Designing a minibinder against an Acidobacteriota DUF2284 protein

The target is a DUF2284 domain-containing protein from an Acidobacteriota bacterium, possibly a single domain of it.

Target sequence: MERWVRKALEAGFDEAGELDCALLVARPEVRDACRANSCRRYGTSWSCPPGCGTLEECAARLRRYSKGLIVQTVGRLEDEFDGEGMMAAAERHAETFRRLTAELRREFPGMLPMGTGSCSRCDSCTYPDAPCRDPFGASPPMEAYGILVADACRSSGIPYYHGKGTITYTACFLLR

Starting binder sequence: QKLKELFEKFKKEMEKRFGFDPDGQNVVFLIELPDGGAFIIDSKGDIRILEPFDEDIEDEVFMQFLYQYFWKNYLR

Every structure and effect described here is a model's prediction, and none has been checked in the laboratory.

Round 1. We begin with two binder mutations, L50I and E60D. L50, on the third strand, rests against target E29, while E60, on the second helix, forms a salt bridge with target K164. Predicted binding is improved, and this becomes the parent sequence. I50 keeps E29 and adds target L148, and D60 packs against K164 while holding the bridge. Either closer fit could be responsible.

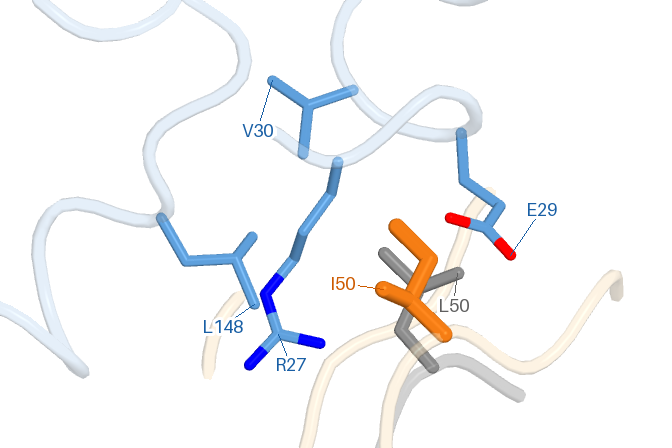
L50I beside target R27, E29, V30 and L148, with the old side chain in gray, the new one in orange and the target in blue. Each close-up shows one of several predicted models, with close polar atoms joined by dashes; the text goes by what most predictions agree on, which may be fewer bonds.

Round 2. Next come M14S and R17F in the first helix, where M14 grazes target F81 and R17 lies against it. The modelled interaction gets much weaker, so we keep the parent. Binder F17 and F18 meet F81, but S14 loses touch, and more distant contacts with target E29, Y160 and M86 disappear. Perhaps the altered helix shifts how the whole binder sits.

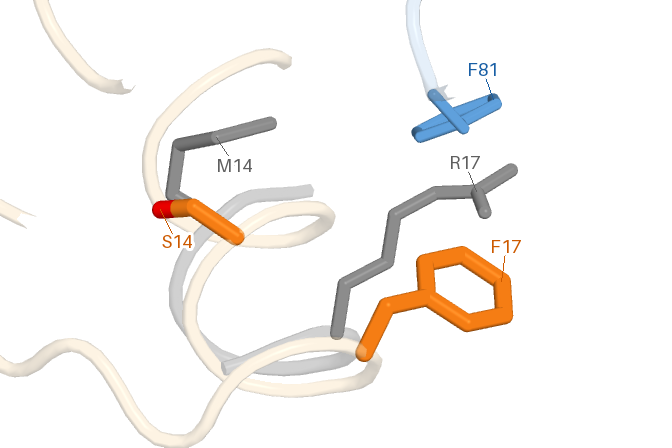
R17F and M14S with target F81.

Round 3. Now we try V28F and I40E. The loop residue V28 touches target A33 and A36, with a backbone hydrogen bond to target S38; I40, on the second strand, leans on target E29. The pair is predicted to destabilize the complex severely and is dropped. F28 retains the valine's contacts, but E40 only brushes the target. An acid so near E29 is a plausible culprit, though the bulkier F28 may contribute.

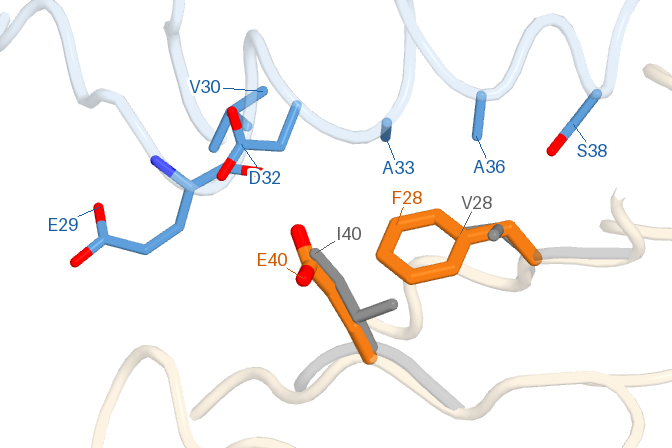
V28F and I40E with target E29, V30, A33, A36 and S38.

Round 4. The mutations are E32L and A38K. On the first strand, binder E32 hydrogen-bonds to the backbone of target V149 and A150 and packs against them, L148 and Y160. Binder A38 also touches L148. Predicted binding is sharply reduced, and the parent stays. The model cannot place this variant reliably. Leucine's side chain cannot accept hydrogen bonds, and lysine may crowd L148.

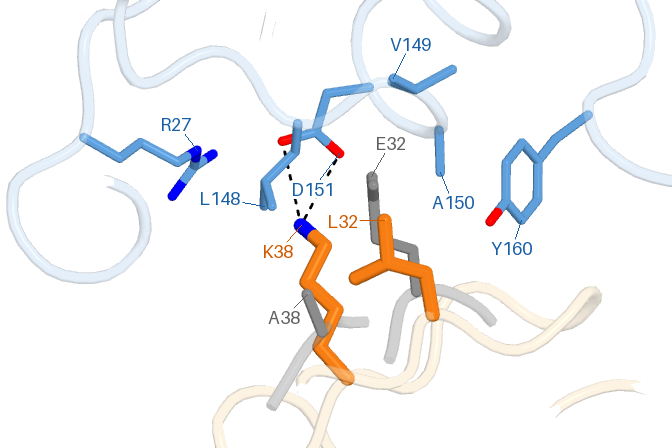
E32L and A38K with target L148, V149, A150 and Y160.

Round 5. Here we pair Q25E with E51V. Q25, in a loop, skims target R40. E51, on the third strand, forms salt bridges with target R27 and R154 and touches L148, but also sits near the acidic target D151. Predicted binding is essentially unchanged, and we stay with the parent. E25 has no lasting contact, and V51 only grazes R27 and L148. Losing the bridges may be offset by relieving repulsion from D151.

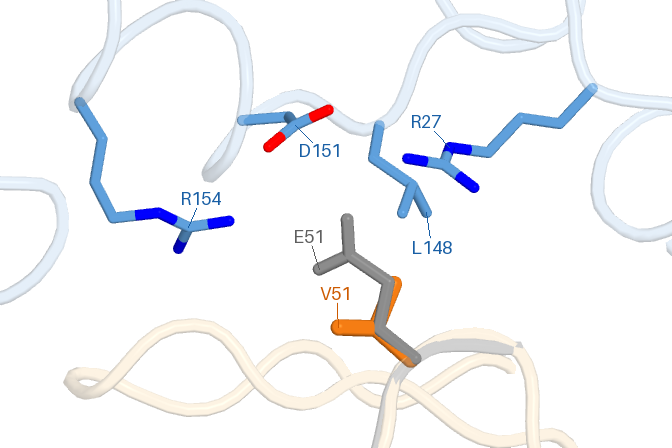
E51V with target R27, L148, D151 and R154.

Round 6. E51A removes the same bridging glutamate, this time alongside V27S, at a loop residue lightly touching target S38. The modelled interaction gets weaker, and neither mutation is kept. Both new residues are out of steady reach of the target. Alanine may be too small to preserve even valine's slight contact, although S27 could share the blame.

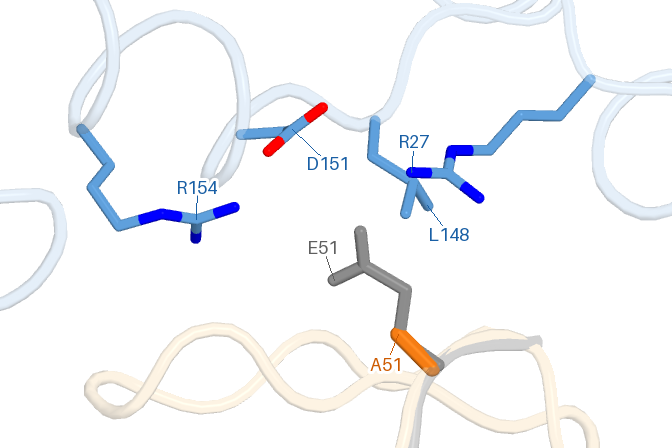
E51A with target R27, L148, D151 and R154.

Round 7. E51K reverses the charge facing target R27, R154 and D151, and G24K replaces a loop glycine with no regular target contact. Together they are predicted to stabilize the complex, giving us a new parent sequence. K51 forms a salt bridge with D151 and packs on R27 and L148, despite sharing R27's charge. K24 stays clear of the target, so the new bridge is the likelier explanation, though it is not tested alone.

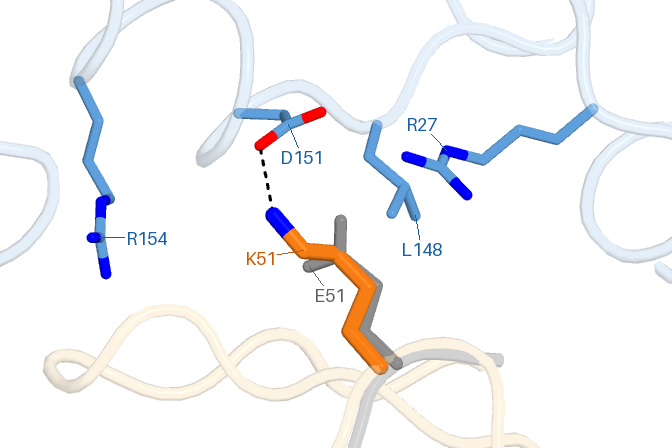
E51K with target R27, L148, D151 and R154.

Round 8. E32L returns, now with Y67R. Binder E32 bonds to the backbone of target V149 and A150, and Y67, on the second helix, covers target E80, F81 and M86. Predicted binding is greatly reduced, so the parent stands. L32 keeps the packing but loses the hydrogen bonds, and R67 no longer touches M86. Both losses probably matter.

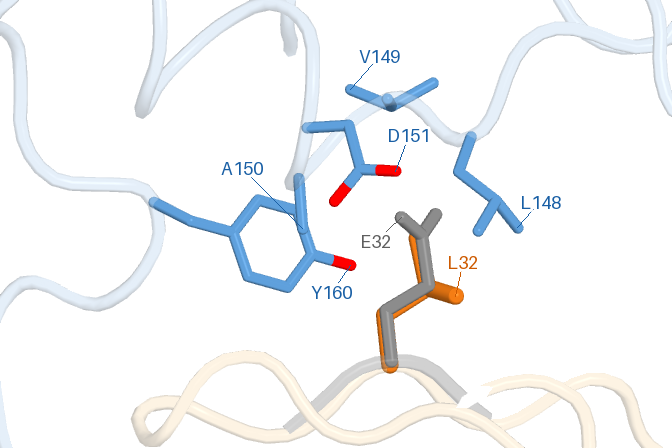
E32L with target L148, V149, A150 and Y160.

Round 9. We combine P34I, R48S, Y67L and W71Y. On the target, P34 touches Y161, R48 meets E29 and pairs with D32, Y67 covers E80, F81 and M86, and W71 lies on M86 and M87. The set is predicted to destabilize the complex and is discarded. I34 keeps Y161, but S48 loses the salt bridge and L67 loses M86. Y71 gains a hydrogen bond to the F81 backbone while leaving M87. These losses seem to outweigh the gain.

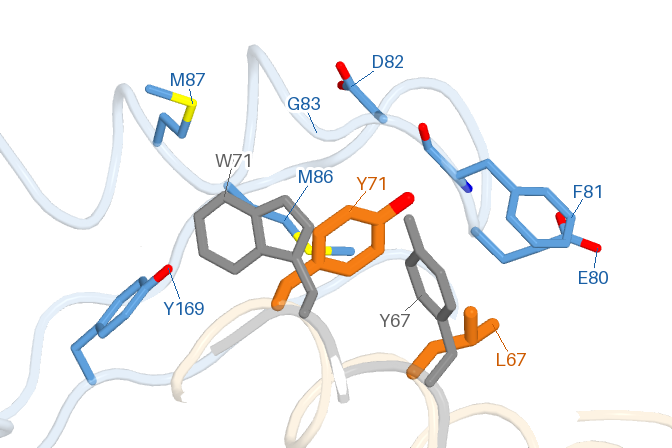
W71Y and Y67L with target E80, F81, G83, M86 and M87.

Round 10. W71V and N73F both alter the second helix, where W71 spans target M86 and M87 and N73 touches target C39. The modelled interaction weakens, and the parent is retained. F73 adds target E143, but V71 reaches only M86, and binder R76 also leaves M87. Valine is probably too small to cover both methionines.

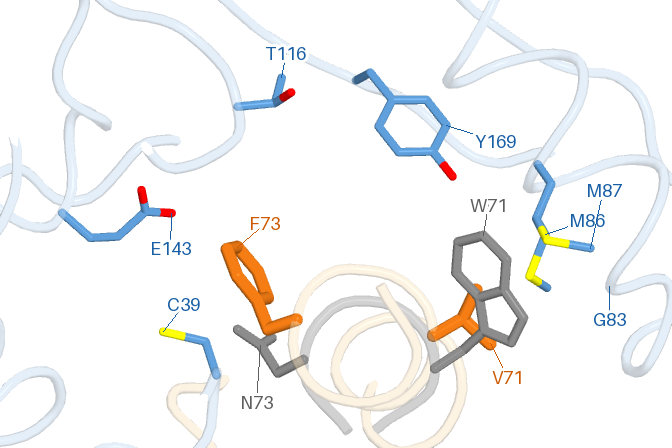
W71V and N73F with target C39, M86, M87 and E143.

Round 11. We apply P34I and I50Q, replacing the loop proline against target Y161 and the isoleucine against target E29 and L148. Predicted binding falls steeply, with no dependable binding arrangement, and we set the variant aside. The complex tolerated P34I well enough to assemble in round 9, so suspicion falls on putting polar glutamine at a hydrophobic contact.

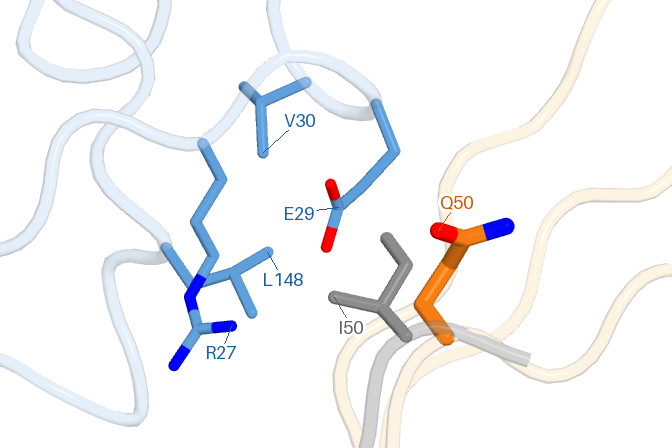
I50Q with target R27, E29, V30 and L148.

Round 12. This round brings P22F, L30Y, D42N and Y69E. Only L30, on the first strand, has steady target contacts, with V30 and A33. The modelled interaction gets stronger, and all four mutations enter the parent sequence. Y30 touches A33, while the other three remain off the interface. Nearby, binder I40 now meets A33, and V28 trades its earlier contacts for packing on target S38. These rearrangements do not clearly explain the gain.

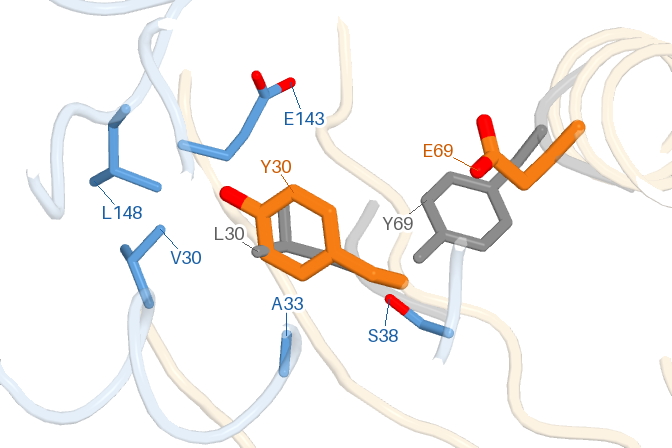
L30Y and Y69E with target V30, A33, S38, E143 and L148.

Round 13. Now consider Y30P, I50E, Y67E and Q68E. Y30 touches target A33, I50 touches target E29, and Y67 covers target E80, F81 and M86. Q68 packs on target M86 and I167 and hydrogen-bonds to the T166 backbone. The combination is predicted to destabilize the complex badly, and the parent is kept. No trustworthy pose emerges. Proline may break the strand, and the new acids at 50 and 67 would face acidic target residues.

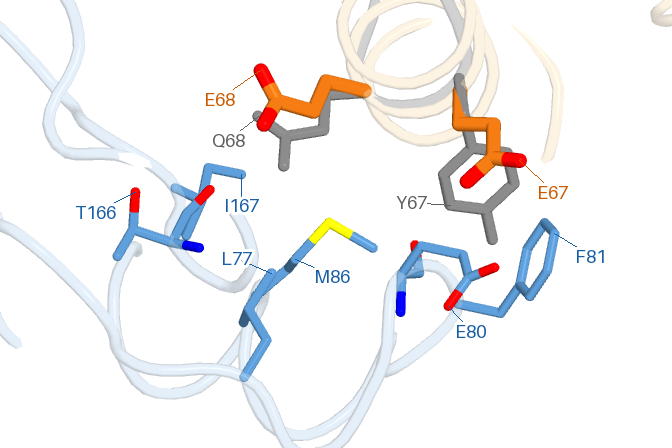
Q68E and Y67E, laid onto the parent's pose, with target E80, F81, M86, T166 and I167.

Round 14. I40L changes the residue against target A33, and Y67F removes the hydroxyl from the ring over target E80, F81 and M86. Predicted binding is about the same, so the parent remains. Both replacements keep their predecessors' contacts. At position 67, the aromatic ring appears to matter more than the hydroxyl.

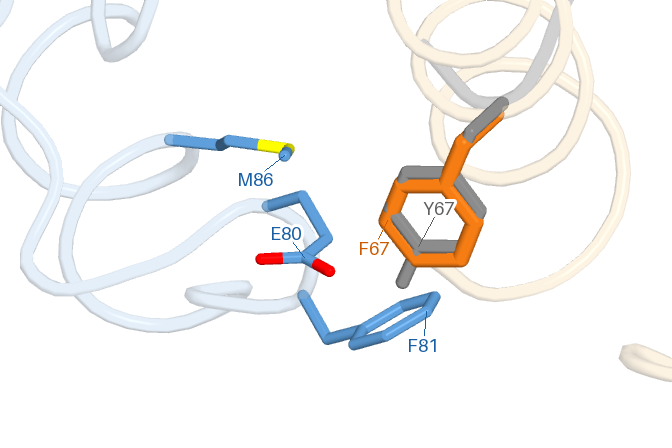
Y67F with target E80, F81 and M86.

Round 15. We test V27P with W71Y. V27 has no persistent target contact, whereas W71 lies across target G83, M86 and M87. Predicted binding is reduced, and we keep the parent. P27 stays off the target, Y71 misses M87, and binder Q64 loses its hold on target Y161. As in rounds 9 and 10, a smaller residue at 71 seems to leave the methionines poorly covered.

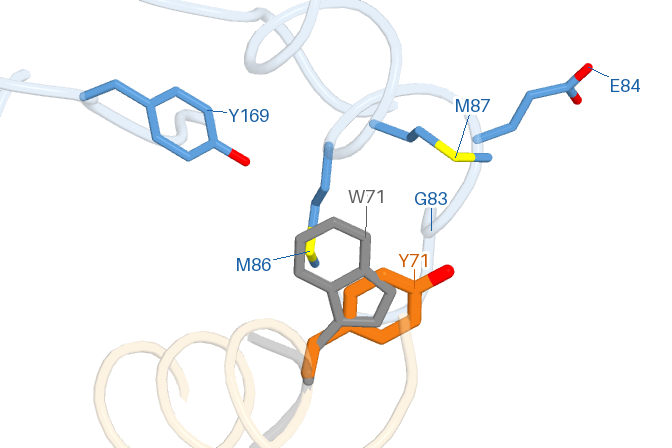
W71Y with target G83, M86 and M87.

Round 16. R17L replaces the arginine against target F81, and E32D shortens the acid that bonds to the target backbone at V149 and A150. The modelled interaction becomes far weaker, and both are rejected. L17 still touches F81. D32 keeps the hydrogen bonds but stops packing on L148 and V149, and binder E58 loses its salt bridge to target K164. Glutamate's length may matter, although both variants lacking R17 have also fared poorly.

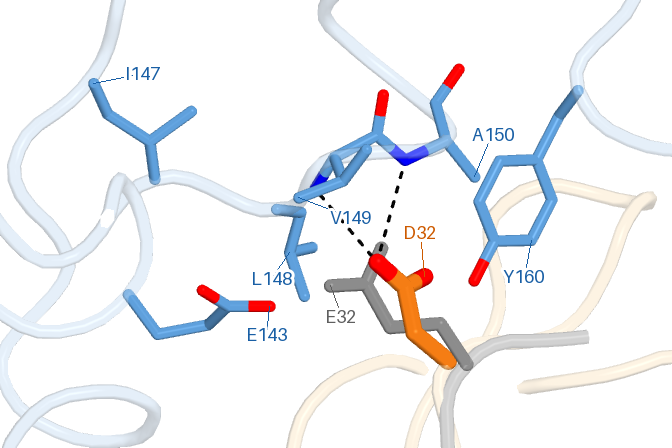
E32D with target L148, V149, A150 and Y160.

Round 17. V27P appears again, with M63F on the second helix. Neither original residue contacts the target consistently. Predicted binding is improved, and this is our new parent sequence. F63 packs against target F81, and binder Q64 gains a hydrogen bond to the target G163 backbone. P27 still makes no steady contact, so the added aromatic packing is the likelier cause.

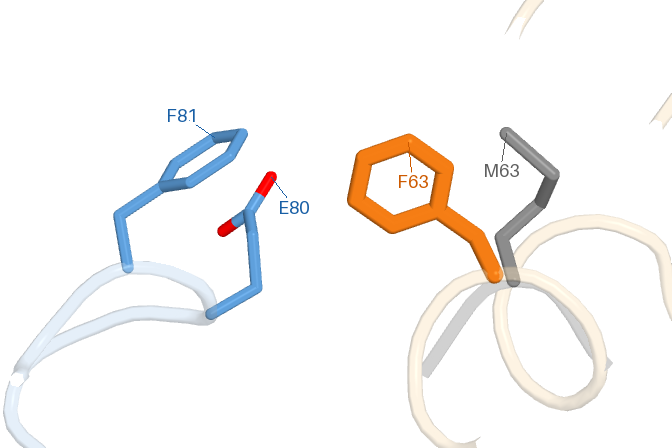
M63F with target E80 and F81.

Round 18. We introduce E32Y, D35G, V61I and F63Y. On the target, E32 bonds to the V149 and A150 backbone, D35 makes a backbone hydrogen bond with R154, V61 touches Y161 and K164, and F63 meets F81. These mutations are predicted to destabilize the complex strongly, so the parent stands. The binder's placement becomes uncertain. We cannot isolate a cause, but every variant replacing E32 has done much worse.

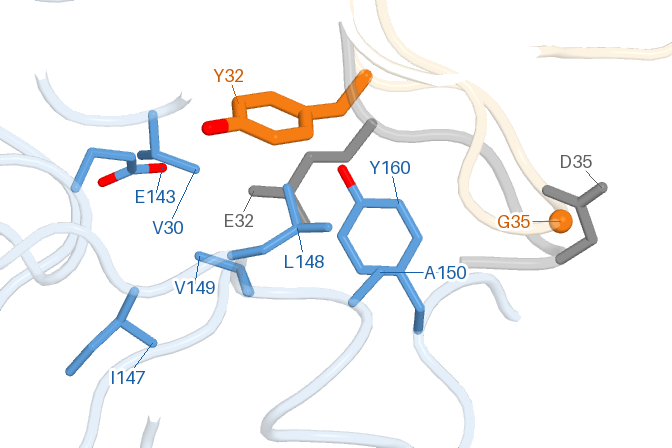
E32Y and D35G with target E143, L148, V149, A150 and Y160.

The best design is the one from round 17, carrying the mutations of rounds 1, 7, 12 and 17. Its predicted binding is greatly improved over the start, and its interface is modelled with confidence.

Final binder sequence: QKLKELFEKFKKEMEKRFGFDFDKQNPVFYIELPDGGAFIINSKGDIRIIKPFDEDIEDDVFFQFLYQEFWKNYLR

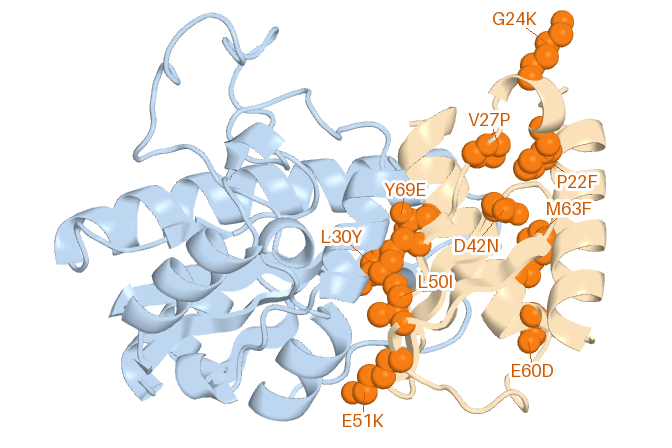
The whole final complex, with the target in pale blue, the binder in pale orange and side chains that differ from the start as orange spheres.

So what does this target want? Since mutations always come in groups, our answers are inferences. The predictions favor glutamate at binder position 32, able both to hydrogen-bond to the target backbone at V149 and A150 and to pack on L148. They favor an aromatic face over target F81, M86 and M87: phenylalanine at 63, tyrosine or phenylalanine at 67, and tryptophan at 71, with R17 kept beside F81. Binder Q64 and Q68 supply hydrogen bonds to the target backbone around T166, while V61 and F65 pack on target Y161.

On the binder's strands, the predictions favor branched hydrophobic residues at 40 and 50. Around the edges they favor matched charges: binder R48 with target D32, K51 with target D151, and E58 and D60 with target K164. They argue against replacing binder E32, shrinking W71, removing the ring at 67, or putting polar or acidic side chains at 40 and 50, near target E29.